# A nanobody against a mycobacterial NYN domain

The target is an NYN domain-containing protein from Mycobacteriales, and the binder is a nanobody (VHH) of 116 residues.

Target sequence: MPFTETLKDAKGRKAAKRRIVLVDIENVVGGLSAVRDHVSWAKVVIGECVPAQPGDQVVIGVGPTGLLDLACAWKSVRYVMRPGQNGADLALLEVLGENIADRFTEVVLVSGDGIFTHAIAALASRGVKTTVVAHASGLSRRLEFAAGEVRLLPEQPSPRSVAAVSNMDVA

Starting binder sequence: QLQLVESGGGLVQAGGSMRLSCAASGSISGYIMGWHRQAPGKQRELVAAIFDEYTKYDDSVKGRFTISRDNTKNTVYLQMNSLKVEDTAVYYCARIALDPDERDYWGQGTQVTVSS

Predicted structure:
Amino acid sequence: MPFTETLKDAKGRKAAKRRIVLVDIENVVGGLSAVRDHVSWAKVVIGECVPAQPGDQVVIGVGPTGLLDLACAWKSVRYVMRPGQNGADLALLEVLGENIADRFTEVVLVSGDGIFTHAIAALASRGVKTTVVAHASGLSRRLEFAAGEVRLLPEQPSPRSVAAVSNMDVA
Amino acid sequence: QLQLVESGGGLVQAGGSMRLSCAASGSISGYIMGWHRQAPGKQRELVAAIFDEYTKYDDSVKGRFTISRDNTKNTVYLQMNSLKVEDTAVYYCARIALDPDERDYWGQGTQVTVSS
């Protein structure tokens, strides 16, 4: 959604109150092989760090194998995918290039990957509120420095998943 | 409106084979297509999914079931080999939404019954 320009009221039009949430799911769960087993856990911990707000656009970037694991289990979100190594990151970077500052007042990036540093810094320089949500152990220091706010994902796995413990300590 | 029509179900003895087909009324190229199943009293579960050349299978069917598609016929297949009594279910073909403004499309289902 662009800025609220439906009325000729400067206050109403300047208040584009929409948030986009970009999720690098493989970063959250610790790799491609862990996506299927940890979708439910990831939804819970991300939801705790980024409680849903009306009007949110949620975009999940994932590789082809993870896409097949997620699309049936996580509904009402936008999936983006590119094949190849780092395809998920590149797909999310394309979304970050979609005139975000014109359509959203806040960006939440759920990833610690430093590849996002420049895109986050560019949005911040244009007045977008920027929040990075990541595991402490996997958070790039450059990305941390670029973000306006940082939130840390819980280290404890859900009771449901033994593999989640090892995946949360992504190094 | 996309329509999905399954066929090929029926009665088969354990150890046997069966091939399900799902004819789509529109293009399936570039979409995730899947087979799900629902046994009496159970929740619908994913059996297999395909996107481009990538496939995924539930662990209970790996090595026995193969999903495939023919984009020129807009048809998805599920080849089921070494069938077991626990494979008995209604099998549904689906096209899975990738955007919040889209809906999933489901077929009517086809019954597969595996007798011992």
């Amino acid at each position: 959604m662009p800025f609220t320009e439906t009325l000729k009221d400067a206050k109403g039009r300047k208040a584009a109150k929409r948030r986009i949430v970009l999720v690098d799911i493989e970063n959250v769960v610790g790799g491609l092989s862990a996506v299927r087993d940890h979708v439910s856990w990831a939804k819970v911990v991300i939801g705790e760090c980024v409680p849903a707000q009306p009007g949110d656009q949620v975009v999940i970037g994932v590789g082809p194998t993870g896409l097949l694991d997620l699309a049936c289990a996580w509904k009402s979100v936008r999936y983006v995918m590119r094949p190849g190594q780092n395809g998920a990151d590149l797909a999310l970077l394309e979304v970050l290039g979609e005139n975000i500052a014109d359509r959203f007042t806040e960006v939440v990036l759920v990833s610690g990957d430093g590849i996002f540093t420049h895109a986050i810094a560019a949005l911040a320089s244009r007045g977008v509120k920027t929040t990075v949500v990541a595991h402490a152990s996997g958070l790039s220091r450059r990305l941390e420095f670029a973000a306006g706010e940082v939130r840390l994902l819980p280290e404890q796995p859900s009771p449901r998943s033994v593999a989640a413990v090892s995946n949360m300590d992504v190094a | 409106q996309l329509q999905l029509v399954e066929s090929g179900g029926g009665l088969v003895q354990a150890g046997g084979s069966m091939r399900l087909s799902c004819a789509a009324s529109g293009s399936i190229s570039g979409y995730i297509m899947g087979w799900h199943r629902q046994a009496p009293g159970k929740q619908r579960e994913l059996v297999a999914a395909i996107f481009d050349e990538y496939t995924k299978y539930d662990d209970s069917v790996k090595g026995r079931f193969t999903i495939s598609r023919d984009n020129t016929k807009n048809t998805v297949y599920l080849q089921m080999n070494s069938l077991k009594v626990e494979d008995t279910a209604v099998y549904y073909c689906a096209r899975i939404a990738l955007d919040p403004d889209e809906r999933d499309y489901w077929g009517q289902g086809t019954q597969v019954t595996v007798s011992s």

The site comprises a largely nonpolar helical stretch of the target, from Pro64 to Cys72, and the loop and strand that follow it, from Lys75 to Met81. In the starting design, the binder's CDR1 and CDR2 loops lie against the helical stretch, while CDR3 reaches from there to the strand. Residues are numbered sequentially along each chain, not by an antibody convention.

All structures and outcomes here are computed rather than measured, with each effect inferred by comparing predicted interfaces. Every mutant is built on, and judged against, the best design so far, called the incumbent.

## CDR3 along the target's loop and strand

Once L98Y is made in CDR3, the binder is predicted to grip the target far more loosely than the incumbent does. Binder Leu98 rests against target Tyr79, and their backbones share a hydrogen bond. The tyrosine mutant cannot be placed reliably on the target, so its contacts are unknown. The longer side chain may be hard to accommodate while the backbones stay paired.

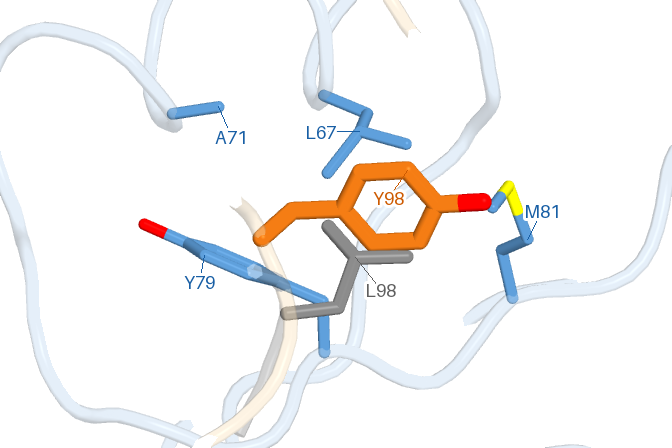
L98Y near target Leu67, Ala71, Tyr79 and Met81, with the old side chain in gray, the new one in orange and target residues in blue. These views use one predicted model apiece and draw its polar contacts as dashes; the text counts only contacts that most of the models share.

L98W, at the same position, seems to hurt predicted binding severely. No dependable arrangement of the complex emerges to show what becomes of the contact with target Tyr79. Tryptophan, like tyrosine, is a large aromatic residue with a polar group, which suggests a similar problem of fit. Leu98 stays.

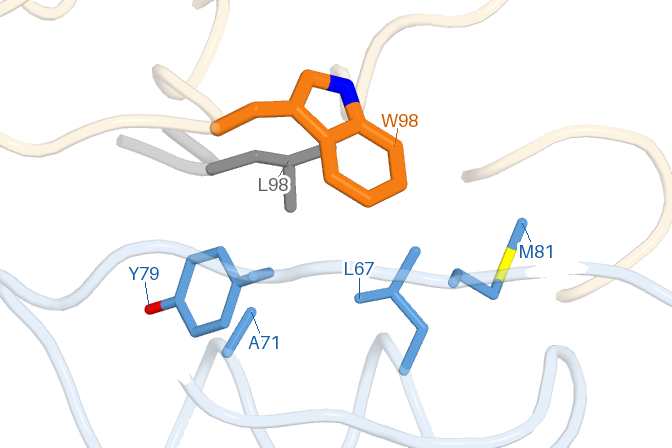
L98W beside target Leu67, Ala71, Tyr79 and Met81.

The computed outcome of D104S, later in CDR3, is a greatly destabilized complex. Binder Asp104 forms a salt bridge with target Lys75, which a neutral serine cannot reproduce. The lost charge may be responsible, or aspartate may help shape the loop, but the mutant's placement is too uncertain to tell. The starting design remains the incumbent.

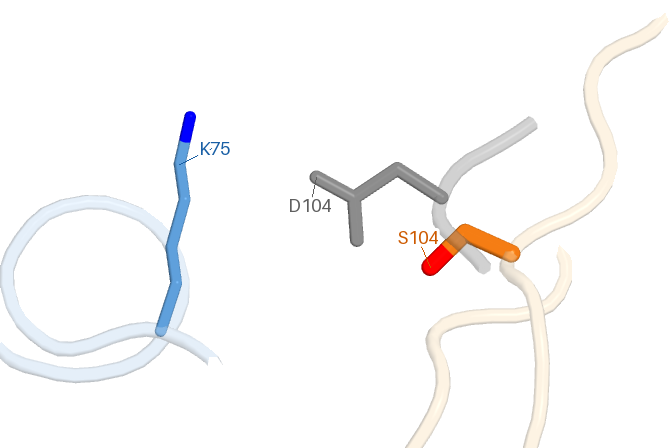
D104S beside target Lys75.

With A49L/P100G, in CDR2 and CDR3 respectively, the binder is predicted to bind more strongly than the incumbent. Binder Ala49 only grazes target Leu68, whereas Leu49 lies against both Leu68 and Cys72, and the binder's framework residue Leu46 loses its own contact with Cys72. Binder Pro100 rests on target Ser76, Val77 and Arg78, while Gly100 instead forms a backbone hydrogen bond with Val77.

Leucine offers more nonpolar surface, and glycine offers flexibility and the backbone NH that proline lacks. Either could account for the gain, and both mutations are carried forward.

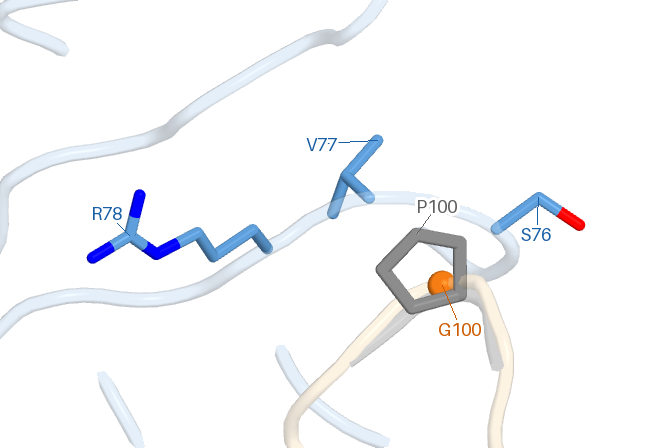
P100G alongside target Ser76, Val77 and Arg78.

Predicted engagement of the target intensifies in the G100W mutant. Binder Trp100 keeps the backbone hydrogen bond to target Val77 and spreads over Gln57, Val58, Val59, Ser76, Val77 and Arg78. The bond therefore does not require glycine, and the broad indole ring probably helps by covering surface that glycine leaves bare. This mutant becomes the incumbent.

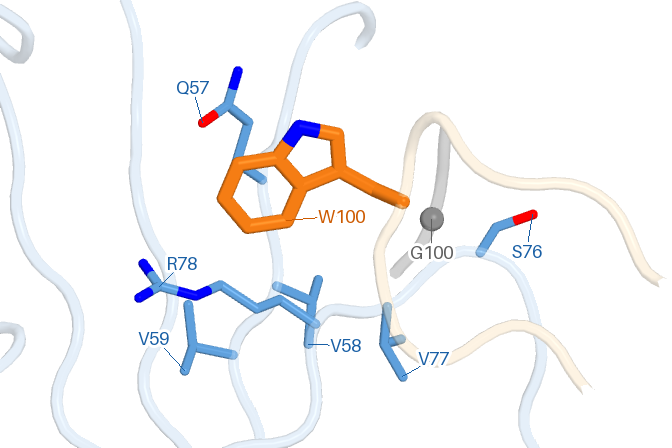
G100W among target Gln57, Val58, Val59, Ser76, Val77 and Arg78.

## CDR2 and CDR1 around the helical stretch

Once Y54D is made in CDR2, the binder is expected to hold the target far more loosely than the incumbent does. Binder Tyr54 covers target Pro64 and Thr65, but aspartate merely brushes these and Leu68. Although binder Phe51 gains contact with Leu68, Leu49 loses target Cys72, and Ile96 loses both Ala71 and Cys72. Exchanging a ring for a short, charged group appears to unsettle packing along the helix, and Tyr54 is retained.

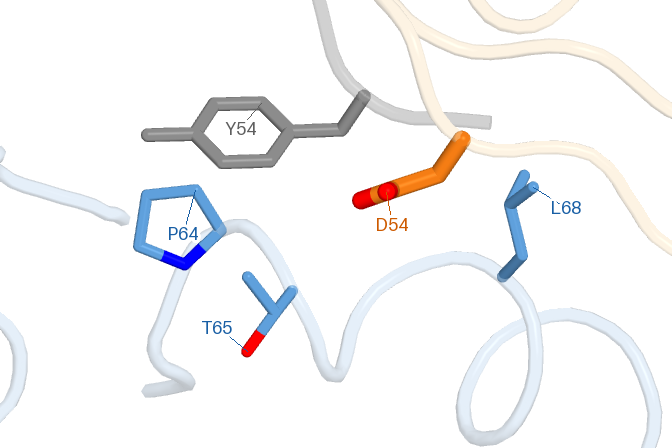
Y54D near target Pro64, Thr65 and Leu68.

F51V, also in CDR2, seems not to matter for predicted binding. Binder Phe51 touches target Leu67 and Met81, while valine touches Leu67 and Leu68. One nonpolar contact plausibly compensates for the other, so a ring looks dispensable here. With no clear gain, the incumbent keeps Phe51.

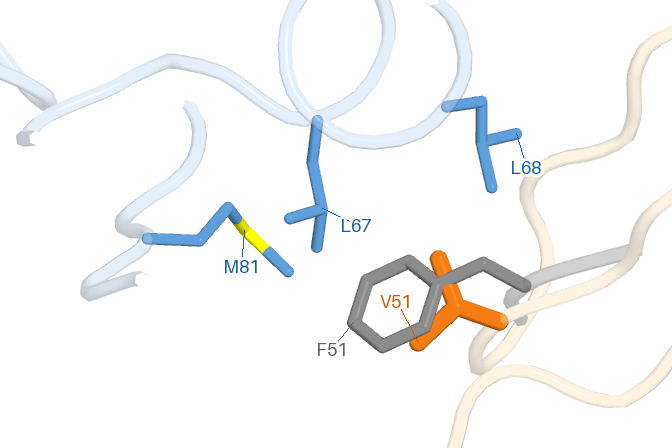
F51V beside target Leu67, Leu68 and Met81.

The modelled outcome of F51R is a much less stable complex. Arginine still reaches target Leu67 and Met81, and binder Lys56 gains contact with target Asp69. However, binder Leu49 parts from target Cys72, and Ile96 from Ala71 and Cys72. Since valine is tolerated, the likely cost is placing a charge against a nonpolar patch. The mutation is dropped.

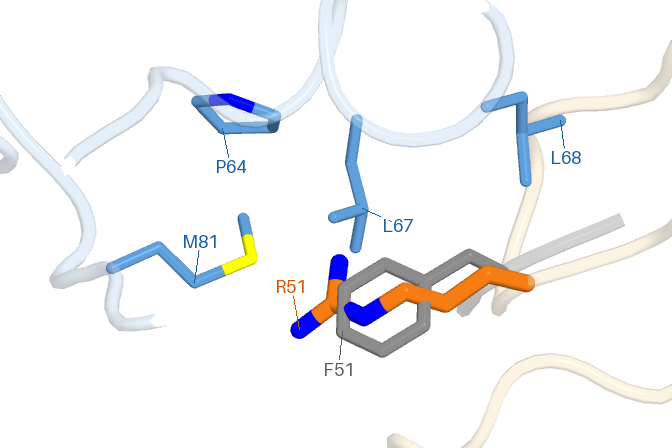
F51R near target Pro64, Leu67, Leu68 and Met81.

With G30N in CDR1, the binder is predicted to bind about as strongly as the incumbent. Neither glycine nor asparagine makes a lasting contact with the target, so the added amide presumably has little to act on. Gly30 stays.

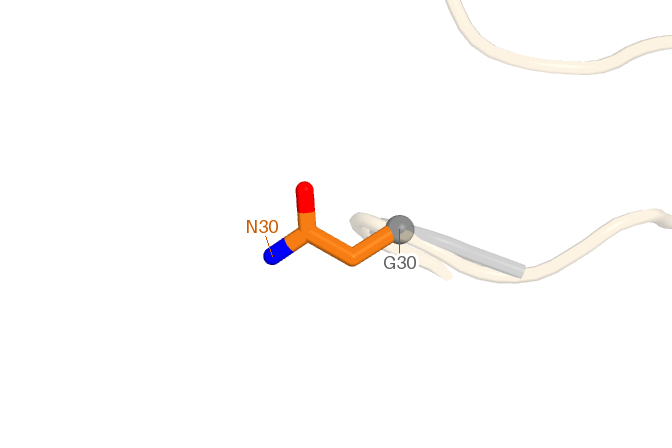
G30N, with no target residue close enough to be drawn.

## Around target Leu68, Ala71 and Cys72

Computed engagement of the target strengthens with I96W in CDR3. Binder Trp96 sits on target Ala71 and Cys72, just as isoleucine does, but the surrounding contacts shift. Binder Phe51 gains target Leu68, binder Lys56 replaces Leu49 against Cys72, and binder Asp99 forms a salt bridge with target Arg78. The binder also loses the backbone bond from Trp100 to target Val77 and the salt bridge from Asp104 to target Lys75.

The larger side chain may cover the small helix residues more fully, or the benefit may lie in the rearrangement as a whole. Trp96 is carried forward.

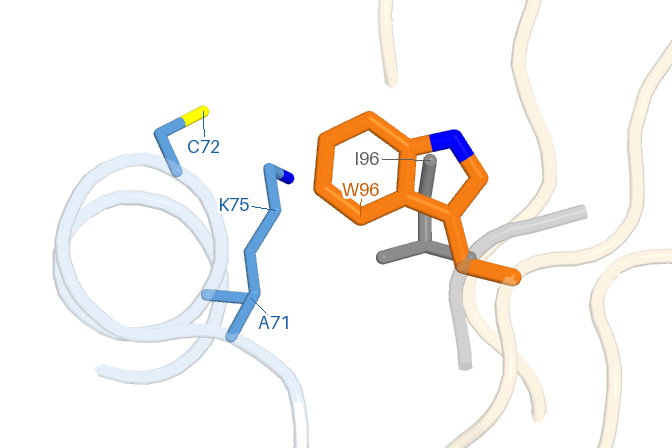
I96W beside target Ala71, Cys72 and Lys75.

Once T55W is made in CDR2, the predicted grip is about as tight as the incumbent's. Binder Thr55 scarcely reaches target Leu68, whereas tryptophan meets Ala171 at the target's C-terminus. Binder Trp100 regains its backbone bond, but Lys56 loses target Cys72 and Asp99 loses its salt bridge. These changes may cancel, and contact with a chain end may be worth little. Thr55 is kept.

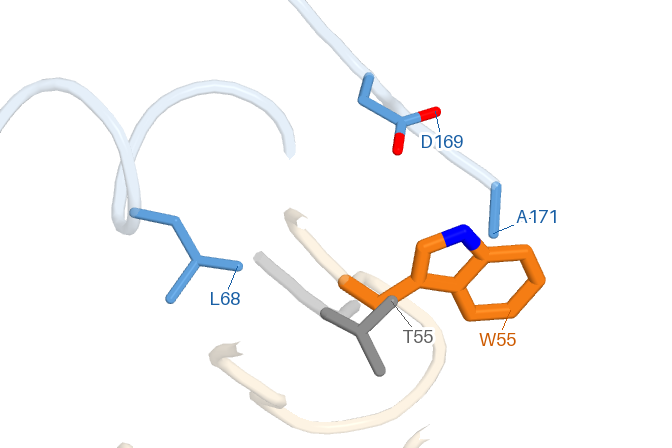
T55W with target Leu68, Asp169 and Ala171.

W96V appears to hurt modelled binding. Valine still touches target Ala71 and Cys72, and several earlier contacts return, including binder Leu49 on Cys72 and the backbone bond of Trp100. Binder Lys56 leaves Cys72, and the bridge from Asp99 to target Arg78 breaks. Tryptophan has now outperformed two smaller, branched residues that touch the same partners, suggesting that its size or shape matters. Trp96 stays.

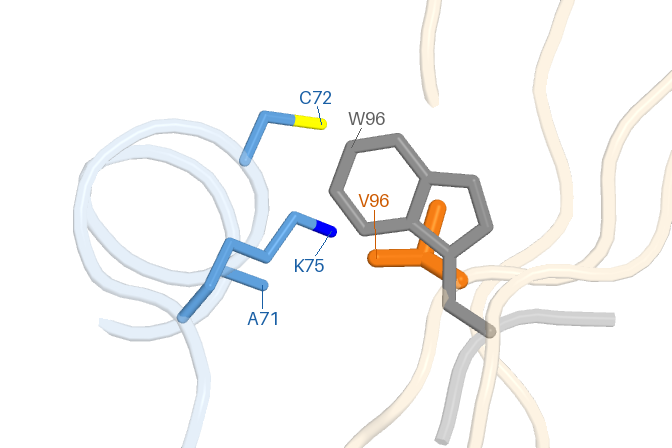
W96V beside target Ala71, Cys72 and Lys75.

The predicted outcome of I32F, in CDR1, is a severe destabilization of the complex. Binder Ile32 lies against target Leu67 and Leu68, and phenylalanine extends to Ala71 and Tyr79 as well. Despite some new packing elsewhere, binder Trp96 loses Ala71 and Cys72, Tyr54 loses target Thr65, and binder Lys62 approaches the like-charged target Arg36. The ring probably competes with Trp96 for space, gaining contacts at its neighbour's expense. Ile32 is retained.

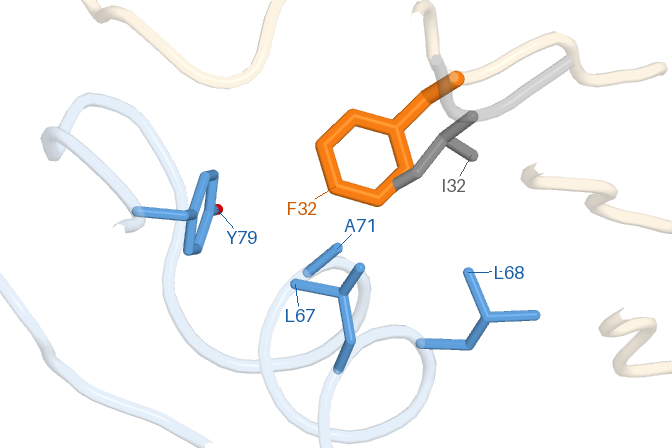
I32F among target Leu67, Leu68, Ala71 and Tyr79.

## The flanks at target Pro64 and Tyr79

With Y54F, the binder is expected to bind about as strongly as the incumbent. Phenylalanine covers target Pro64 and Thr65 as tyrosine does. Taken with the aspartate mutant, this suggests that the ring does the work and the hydroxyl adds little. The incumbent is unchanged.

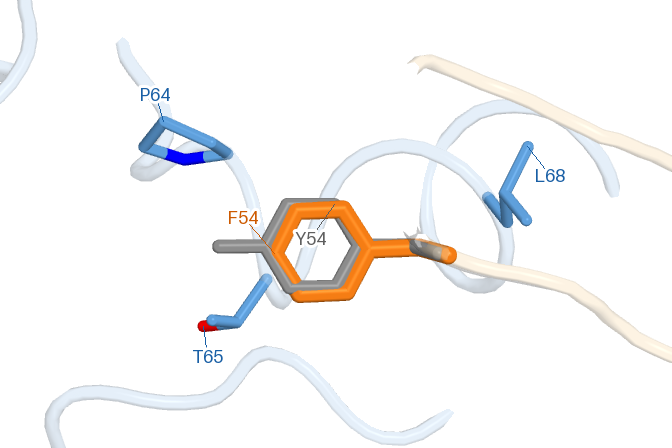
Y54F near target Pro64, Thr65 and Leu68.

In the Y54L/L98F mutant, predicted engagement of the target wanes. Binder Leu54 keeps target Thr65 but loses Pro64. Binder Phe98 preserves the packing and backbone bond with target Tyr79 and adds Leu67 and Met81. Nearby, binder Trp96 reaches target Lys75, and Asp99 trades its salt bridge for a backbone bond with target Val77.

Unlike tyrosine or tryptophan in the starting design, phenylalanine at position 98 is compatible with a defined complex in this background. The decline could stem from either mutation or both, and neither is carried forward.

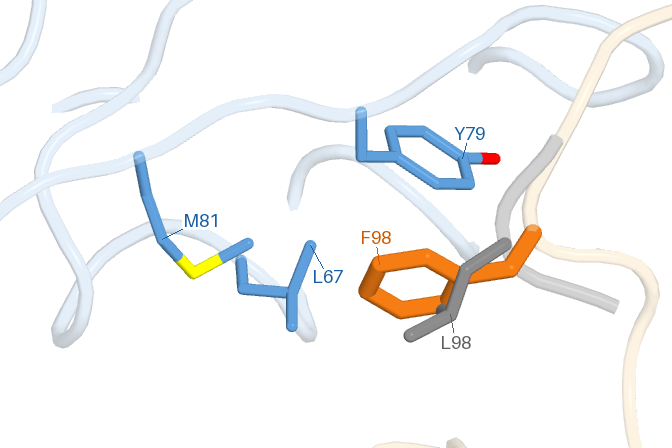
L98F beside target Leu67, Tyr79 and Met81.

## The interface as a whole

The best design carries A49L/I96W/P100W and is predicted to bind far more strongly than the starting design, with a confidently modelled interface.

Final binder sequence: QLQLVESGGGLVQAGGSMRLSCAASGSISGYIMGWHRQAPGKQRELVALIFDEYTKYDDSVKGRFTISRDNTKNTVYLQMNSLKVEDTAVYYCARWALDWDERDYWGQGTQVTVSS

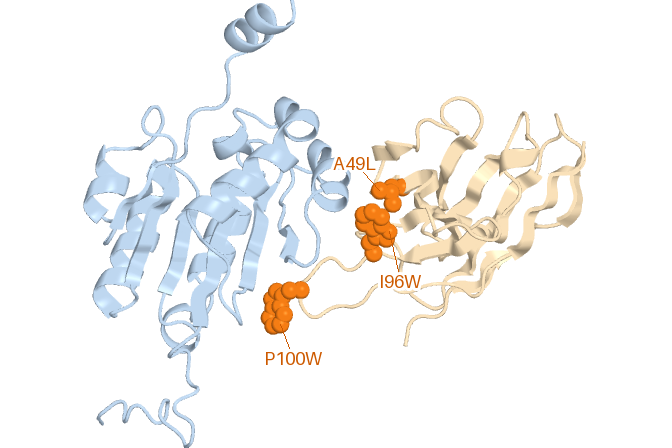
The final complex, with the target in pale blue, the binder in pale orange and the side chains that differ from the start as orange spheres.

The predictions favor nonpolar cover for the target's helical stretch, sized to each position. On the binder, this means a compact Ile32 against target Leu67 and Leu68, phenylalanine or valine at 51, an aromatic ring at 54 over Pro64 and Thr65, and tryptophan at 96 over Ala71 and Cys72. Binder Leu49 also meets Leu68, although its separate contribution is untested.

Along the target's loop and strand, they favor leucine at binder position 98, paired by its backbone with Tyr79, and tryptophan at 100, which in the final design lies against target Gln57 and Val77 and hydrogen-bonds to Gln57. Salt bridges from binder Lys56 to target Asp69 and from binder Asp99 to target Arg78 accompany this packing. Binder Asp104 is worth keeping, given the predicted cost of serine in the starting design, even though its salt bridge does not persist.

The predictions argue against arginine at 51, aspartate at 54, phenylalanine at 32, and tyrosine or tryptophan at 98, while the mutations tried at 30 and 55 offer no clear gain. Added bulk appears to pay only where the rest of the interface can accommodate it.